The target was the flagellar protein FliT from Halomonadaceae.

Target sequence: MSASTTAHGQSSQQALLENYETLLSRVEYMHELANAEQWAELIDQRTSYVVLVEQLRELDATVVLDVPAQQRKAELLESILEHDVDIRRHLLARRDELGKLIGVTQRQRDLHRAYAPQQNAAASYSSDDTGSTEST

Starting minibinder sequence: SLAERLRALIAEYRRLVASGKASRETILRYERELVEMALRLVDMFERSIEEIYGGEPGYRRRR

Predicted complex (target, then binder):
Amino acid sequence: MSASTTAHGQSSQQALLENYETLLSRVEYMHELANAEQWAELIDQRTSYVVLVEQLRELDATVVLDVPAQQRKAELLESILEHDVDIRRHLLARRDELGKLIGVTQRQRDLHRAYAPQQNAAASYSSDDTGSTEST
Amino acid sequence: SLAERLRALIAEYRRLVASGKASRETILRYERELVEMALRLVDMFERSIEEIYGGEPGYRRRR
């Protein structure tokens, strides 16, 4: 509560780290929702999440961290991103399973291996149809 | 907007499930849309976090 090492910026450092802790708690909850396949609630949580990220970005830009706080921030960010990677993994697995459940025959028409392994999935998909002049 | 489309999709999905009358294929197609939109939100989040890292290039290399 009181100033222990430096008085300047200590309350700002603590506020910043508390925001990262809050973000981690939200991602952990969303990870549980992904495990339970509760996609509608996951989307609800991620929608409100944007506000927290924007507040965090603004605060982060104004705060100078000492070494221990910087290490804690890095730990929190790493944990947040690891949960998000796992959420993405669950989502991708469910998308594949839904494709199989809806229609196995539709999978055959999309054998495009260049369908973005990771970095340009959305861009590759949206620009792929150049007019479908040929049916196969 | 994206947020409005997501809320409409969620509401319709929940209505269809609660009714008990929608075909299985209809339910699965709505769930696929939900999953696709959730993936877009994950991408947007990752971009926002990368902007936080913007002054600290070392953080991104972990994931």
């Amino acid at each position: 509560m009181s100033a222990s090492t430096t008085a300047h910026g200590q309350s700002s450092q603590q506020a910043l780290l508390e925001n990262y802790e809050t973000l981690l708690s939200r991602v952990e909850y969303m990870h549980e929702l992904a495990n339970a396949e509760q996609w509608a609630e996951l989307i609800d949580q991620r929608t409100s999440y944007v506000v927290l990220v924007e507040q965090l970005r603004e605060l982060d830009a104004t705060v100078v961290l000492d070494v221990p706080a910087q290490q804690r921030k890095a730990e929190l960010l790493e944990s947040i991103l690891e949960h998000d990677v796992d959420i993405r993994r669950h989502l991708l697995a469910r998308r594949d399973e839904l494709g199989k459940l809806i229609g196995v025959t539709q999978r055959q028409r999309d054998l495009h291996r260049a369908y973005a392994p990771q970095q340009n999935a959305a861009a590759s998909y949206s620009s792929d149809d150049t007019g479908s002049t040929e049916s196969t | 907007s994206l947020a409005e489309r997501l809320r409409a999709l969620i509401a319709e999905y929940r209505r269809l499930v609660a009714s008990g009358k929608a075909s299985r294929e209809t339910i699965l197609r709505y769930e696929r849309e939900l999953v696709e939109m959730a993936l877009r939100l994950v991408d947007m989040f990752e971009r926002s976090i990368e902007e936080i890292y913007g002054g600290e290039p070392g953080y991104r290399r972990r994931r």

All structures and outcomes here were computed predictions, and none was tested by experiment.

## Variant 1: D43L and R63K

D43L and R63K in the starting design gave a likely poorer binder. Asp43, on the binder's second helix, had formed a salt bridge with target Arg88. The binder now adopted a different pose, in which Leu43 only grazed target Val50. Position 63, at the end of the binder's terminal loop, had no stable contact before or after. The lost charge pair was thus the more plausible cause, although the replacements were not tested separately. The starting design remained the current lead.

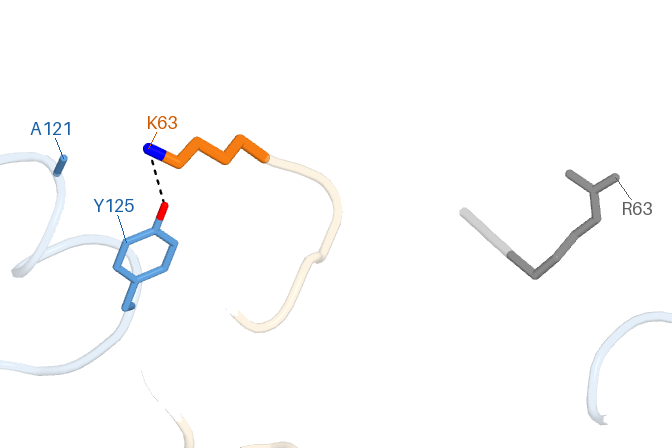
R63K near target Ala121 and Tyr125, with the old binder overlaid on the new pose, the old side chain in gray, the new one in orange and target residues in blue. In every panel, a dashed line is a polar contact in that particular model; the text follows the consensus of the predictions, so the two can differ.

## Variant 2: L41A

The predicted verdict on L41A was reduced binding. Leu41, on the binder's second helix, had rested against target Ile43 and Arg46. With alanine there, the binder could not be placed with confidence. A methyl group was probably too short to cover the nonpolar surface that leucine had reached. Leu41 was retained.

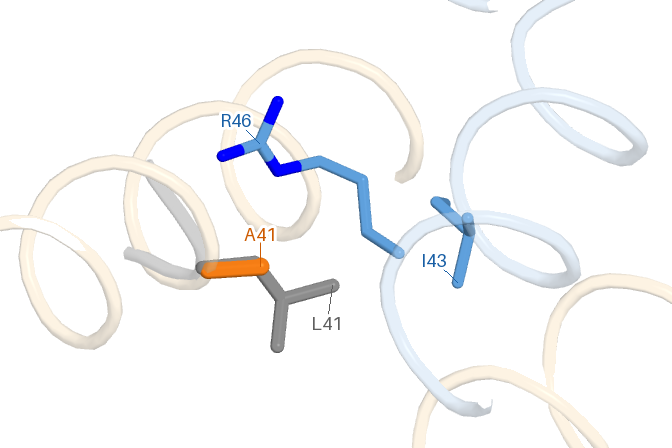
L41A near target Ile43 and Arg46, with the variant overlaid on the earlier pose.

## Variant 3: V35W and R62Y

Given V35W and R62Y, the binder was expected to bind worse than the current lead. Val35, on its second helix, had nestled among target Trp39, Leu91, Arg94 and Arg95, while its loop residue Arg62 had no lasting partner. No reliable pose emerged for the variant. An indole ring may have been too bulky for the space around valine, though a contribution from R62Y could not be excluded. Neither replacement was kept.

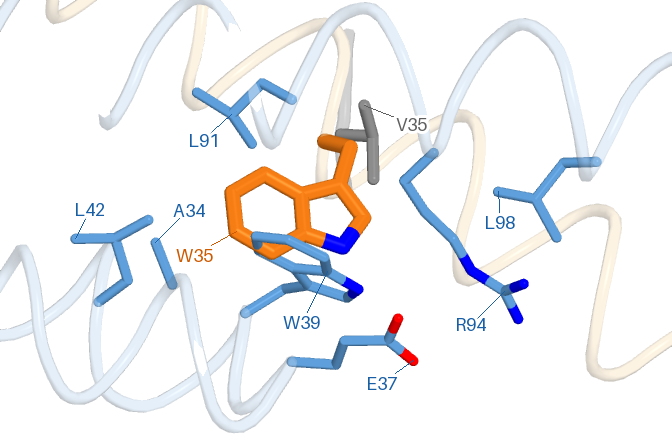
V35W among target Ala34, Glu37, Trp39, Leu42, Leu91, Arg94 and Leu98, with the variant overlaid on the earlier pose.

## Variant 4: E31D

E31D in the second helix made for a likely poorer binder than the current lead. Binder Glu31 had hydrogen-bonded to target Trp39, lain against Trp39 and Leu98, and formed a salt bridge with Arg94. Aspartate kept the Arg94 and Leu98 contacts but lost Trp39, as did binder Val35. The shorter reach apparently cost more than was gained by leaving the like-charged target Glu37 or by new contacts elsewhere. Glu31 stayed.

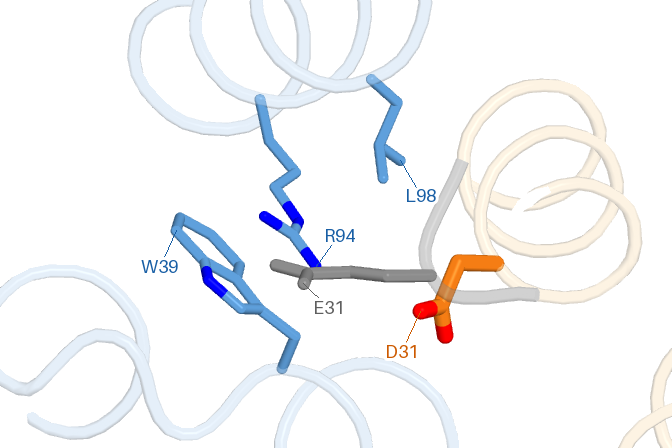
E31D with target Trp39, Arg94 and Leu98.

## Variant 5: I49A and R63G

The computed verdict on I49A with R63G was greatly reduced binding. Ile49, late in the binder's second helix, had sat against target Leu77 and Leu81, whereas binder Arg63 had no persistent contact. The variant's placement on the target was uncertain. Stripping hydrophobic bulk from beside those leucines seemed the likelier cause, although glycine could also have altered the loop. The pair was dropped.

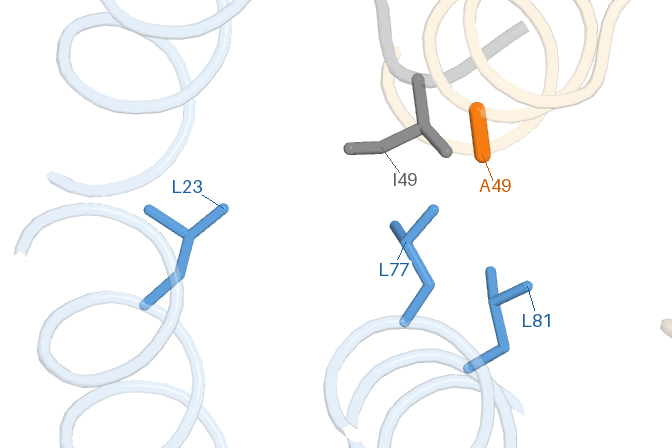
I49A with target Leu23, Leu77 and Leu81.

## Variant 6: Y53W

With Y53W, the binder was predicted to bind about as well as the current lead. Tyr53, at the end of its second helix, had leaned on target Leu77 and Leu81. Tryptophan met Ala74 and Leu77 instead. Either aromatic ring appeared able to cover part of this nonpolar patch, and the larger one brought no evident advantage. The starting design was still the current lead.

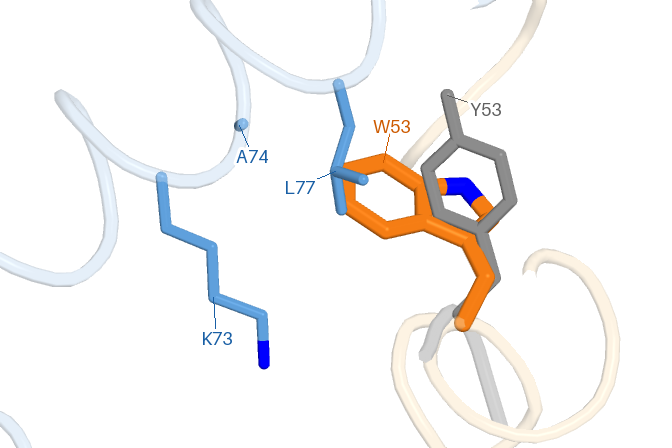
Y53W near target Lys73, Ala74 and Leu77, with the old binder overlaid on the new pose.

## Variant 7: S48I and E56I

S48I and E56I together gave a likely better binder than the current lead. Ser48, on the binder's second helix, had only brushed target Val53 and Arg57, while isoleucine settled against both. In the binder's loop, Glu56 had lacked a stable partner, and Ile56 lightly touched target Lys73 and Leu77.

A branched nonpolar side chain at position 48 plausibly suited the valine and the aliphatic stem of the arginine, but the gain could not be assigned to either replacement alone. Contacts also shifted elsewhere, including a new salt bridge from binder Arg14 to target Asp44 and loss of the hydrogen bond from binder Glu31 to target Trp39. This variant became the current lead.

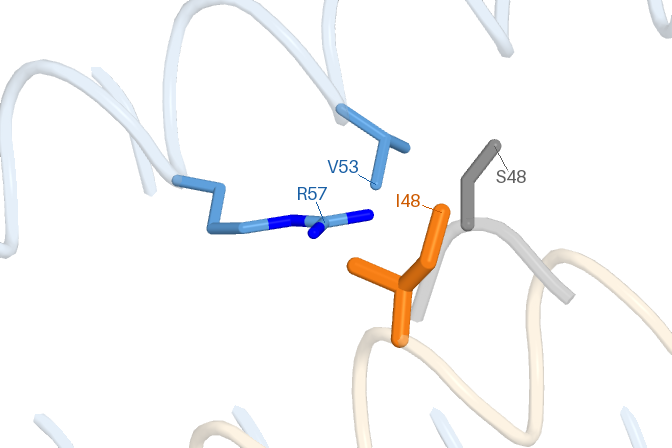
S48I with target Val53 and Arg57.

## Variant 8: I56V and Y59F

The modelled verdict on I56V with Y59F was essentially unchanged binding. Both lay in the binder's loop. Position 56 traded glancing contact with target Lys73 and Leu77 for glancing contact with Ala74. Binder Tyr59 had no regular partner, while Phe59 lay against target Glu78 and Leu81. The added contact brought no net benefit, and neither replacement was carried forward.

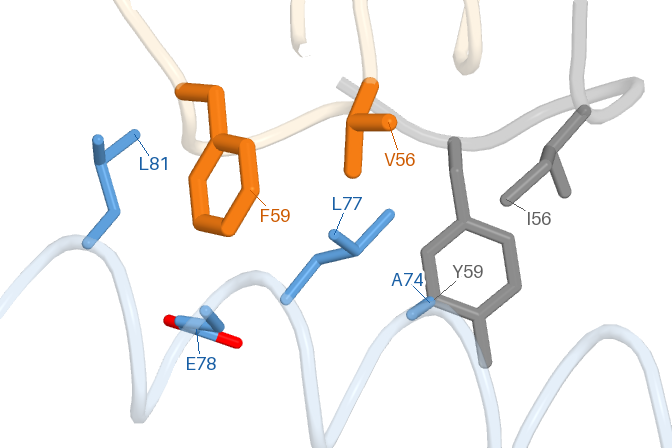
Y59F and I56V near target Ala74, Leu77, Glu78 and Leu81, with the old binder overlaid on the new pose.

## Variant 9: L28Y and I52K

Given L28Y and I52K, toward opposite ends of its second helix, the binder was expected to bind worse. Binder Leu28 had contacted target Leu101 and Ile102, and tyrosine added Leu98. Binder Ile52 had lain along target Arg57, whereas lysine formed a salt bridge with Asp60. Elsewhere, binder Leu6 lost target Thr47 and binder Val42 lost target Arg46. The new interactions may not have repaid the disturbed packing, but the responsible replacement was unclear. Both were set aside.

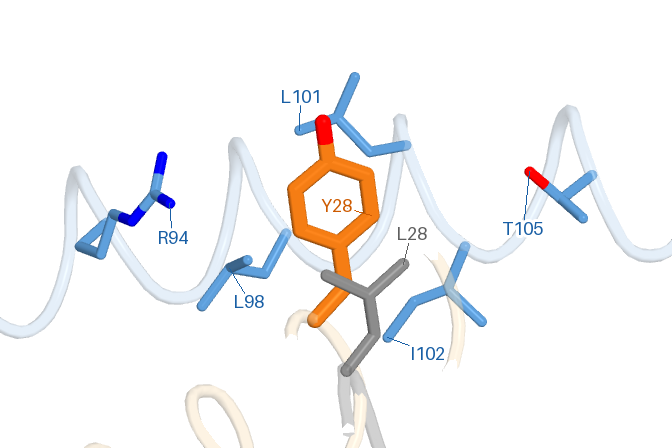
L28Y with target Arg94, Leu98, Leu101, Ile102 and Thr105.

## Variant 10: I10L

I10L in the first helix yielded a likely better binder than the current lead. Binder Ile10 had touched target Ile43 and Asp44, and leucine kept both while also reaching Ala40. Moving the side-chain branch outward may have improved the fit, and leucine's greater preference for helices could also have helped. Farther away, binder Glu25 gained contact with target Thr105. I10L joined S48I and E56I in the current lead.

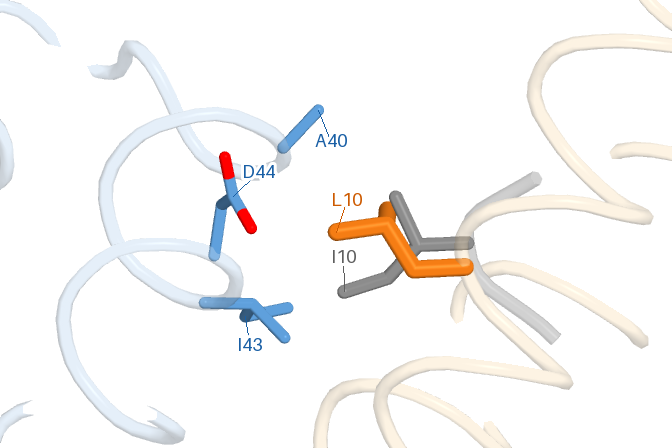
I10L with target Ala40, Ile43 and Asp44.

## Variant 11: R29K and L39M

The predicted verdict on R29K with L39M was sharply reduced binding. Both positions, on the binder's second helix, kept their partners: target Ile102 for position 29, and target Leu91, Leu92 and Arg95 for position 39. The salt bridge from binder Arg14 to target Asp44 disappeared, but the contacts did not explain so large a drop from such conservative replacements. Neither was kept.

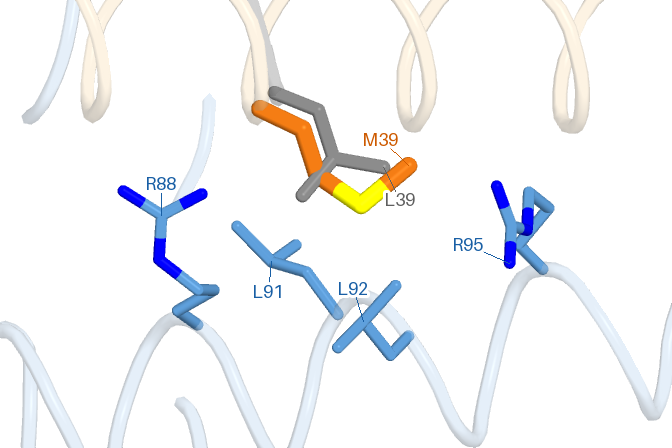
L39M with target Arg88, Leu91, Leu92 and Arg95.

## Variant 12: R32W

With R32W, the binder was expected to bind much as the current lead did. Arg32, on its second helix, had stretched across target Leu98 and Ile102. Tryptophan preserved those contacts and added target Arg95. The nonpolar portion of arginine was perhaps already sufficient here, and Arg32 was retained.

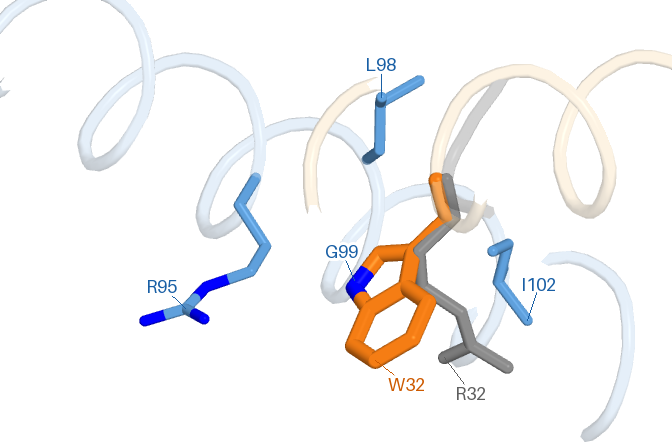
R32W with target Arg95, Leu98, Gly99 and Ile102.

## Variant 13: R62Q

R62Q left the binder likely on par with the current lead. Arg62, in the binder's loop, had only skimmed target Glu78, and glutamine found no consistent partner. The positive charge therefore seemed to contribute little. The current lead did not change.

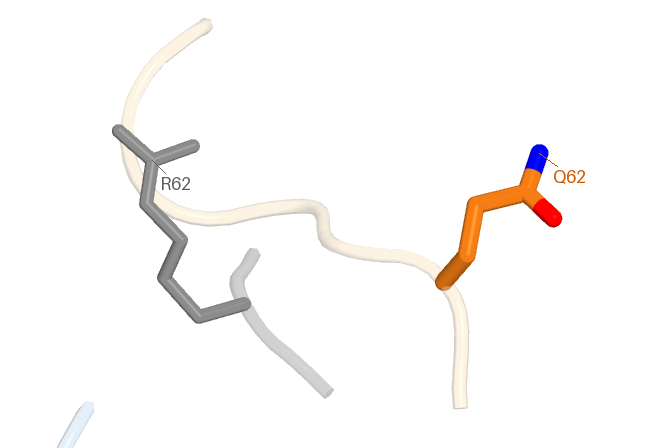
R62Q with the old binder overlaid on the new pose and no target residue near enough to draw.

## Variant 14: R7S and D43W

The computed verdict on R7S with D43W was much weaker binding. Arg7, on the binder's first helix, had rested on target Thr47 and hydrogen-bonded to it, while binder Asp43 had paired with target Arg88. Neither new side chain held a contact. The pose shifted, and binder Arg14 lost its salt bridges to target Glu41 and Asp44.

As in variant 1, removing Asp43 coincided with an altered pose, suggesting that its charge helped position the helix. Losing Arg7 could also have mattered. Both original residues stayed.

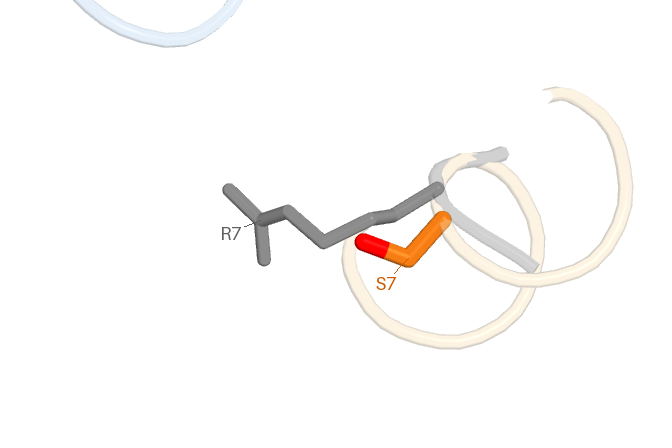
R7S with the old binder overlaid on the new pose and no target residue within drawing range.

## Variant 15: L39D and R62Y

Given L39D and R62Y, the binder was predicted to bind far worse. Binder Leu39 had fitted against target Leu91, Leu92 and Arg95, while binder Arg62 had made only marginal contact with target Glu78. The variant had no dependable pose. A carboxylate beside the target's leucines would be costly to bury, making L39D the likelier cause. However, R62Y had also been present in variant 3 and was not tested alone. The pair was discarded.

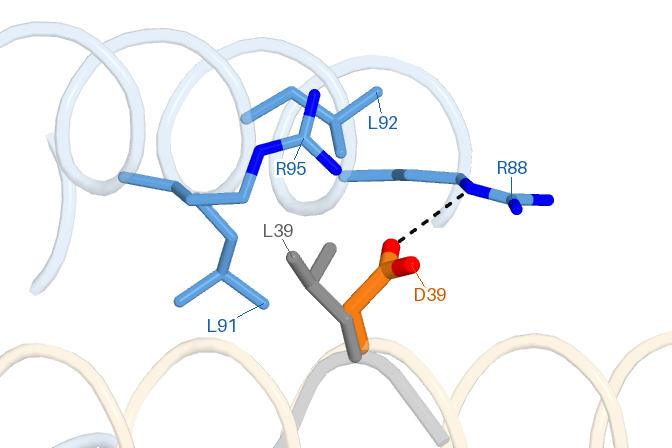
L39D with target Arg88, Leu91, Leu92 and Arg95.

## Variant 16: F45A and R61W

F45A and R61W produced a likely better binder than the current lead. Phe45, on the binder's second helix, had contacted target Tyr49, Val53, Ile80 and Asp84, and alanine kept only Tyr49 and Val53. Binder Ile49, however, now reached target Val53 and Ile80. In the binder's loop, Arg61 had just grazed target Glu78, Leu81 and Val85, whereas tryptophan lay firmly against Leu81, Glu82 and Val85.

Alanine may have let the helix settle closer while the indole covered nonpolar surface, but their contributions were not separated. The gain came despite the loss of binder Arg14's salt bridges. Both replacements were kept.

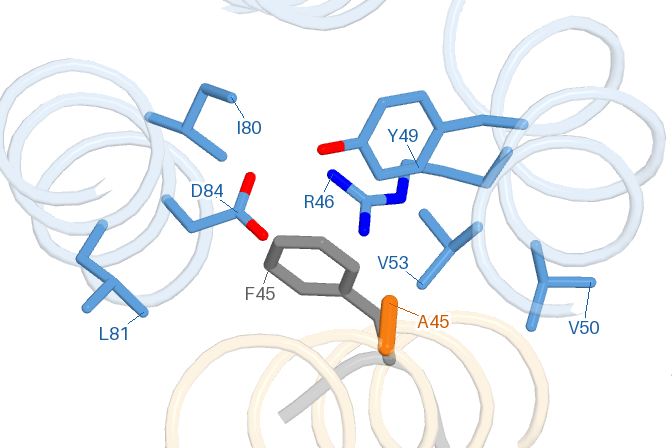
F45A with target Arg46, Tyr49, Val50, Val53, Ile80, Leu81 and Asp84.

## Final design

Variant 16 ranked best overall. It carried I10L, F45A, S48I, E56I and R61W, had a confidently modelled interface, and was predicted to bind far better than the starting design.

Final sequence: SLAERLRALLAEYRRLVASGKASRETILRYERELVEMALRLVDMAERIIEEIYGGIPGYRWRR

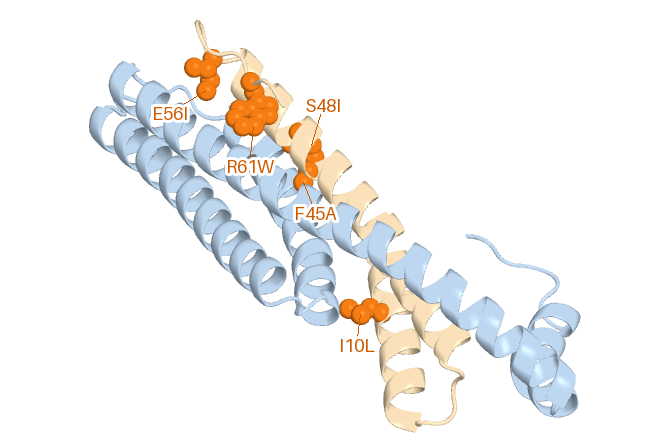
The whole final complex, with the target in pale blue, the binder in pale orange and side chains that differ from the start as orange spheres.

## What the predictions favored

The predictions favored a long, largely aliphatic helical face against FliT. Binder Val35 and Leu39 covered the region around target Leu91, binder Leu41 lay by target Arg46, and binder Ile48 and Ile49 spanned target Val53, Arg57, Leu77 and Leu81. Single replacements supported leucine over isoleucine at binder position 10, leucine over alanine at 41, and glutamate over aspartate at 31, opposite target Arg94.

Paired replacements gave less direct support for aspartate at binder position 43, facing target Arg88, for isoleucines at 48 and 56, and for a small residue at 45 combined with tryptophan at 61. Binder positions 32 and 53 tolerated tryptophan, and 62 tolerated glutamine, without benefit.

The predictions argued against shortening binder Glu31 or Leu41. More tentatively, they disfavored truncating binder Ile49, enlarging Val35, replacing Leu39 or removing the charge of Asp43. Additional contacts alone were no assurance of better predicted binding.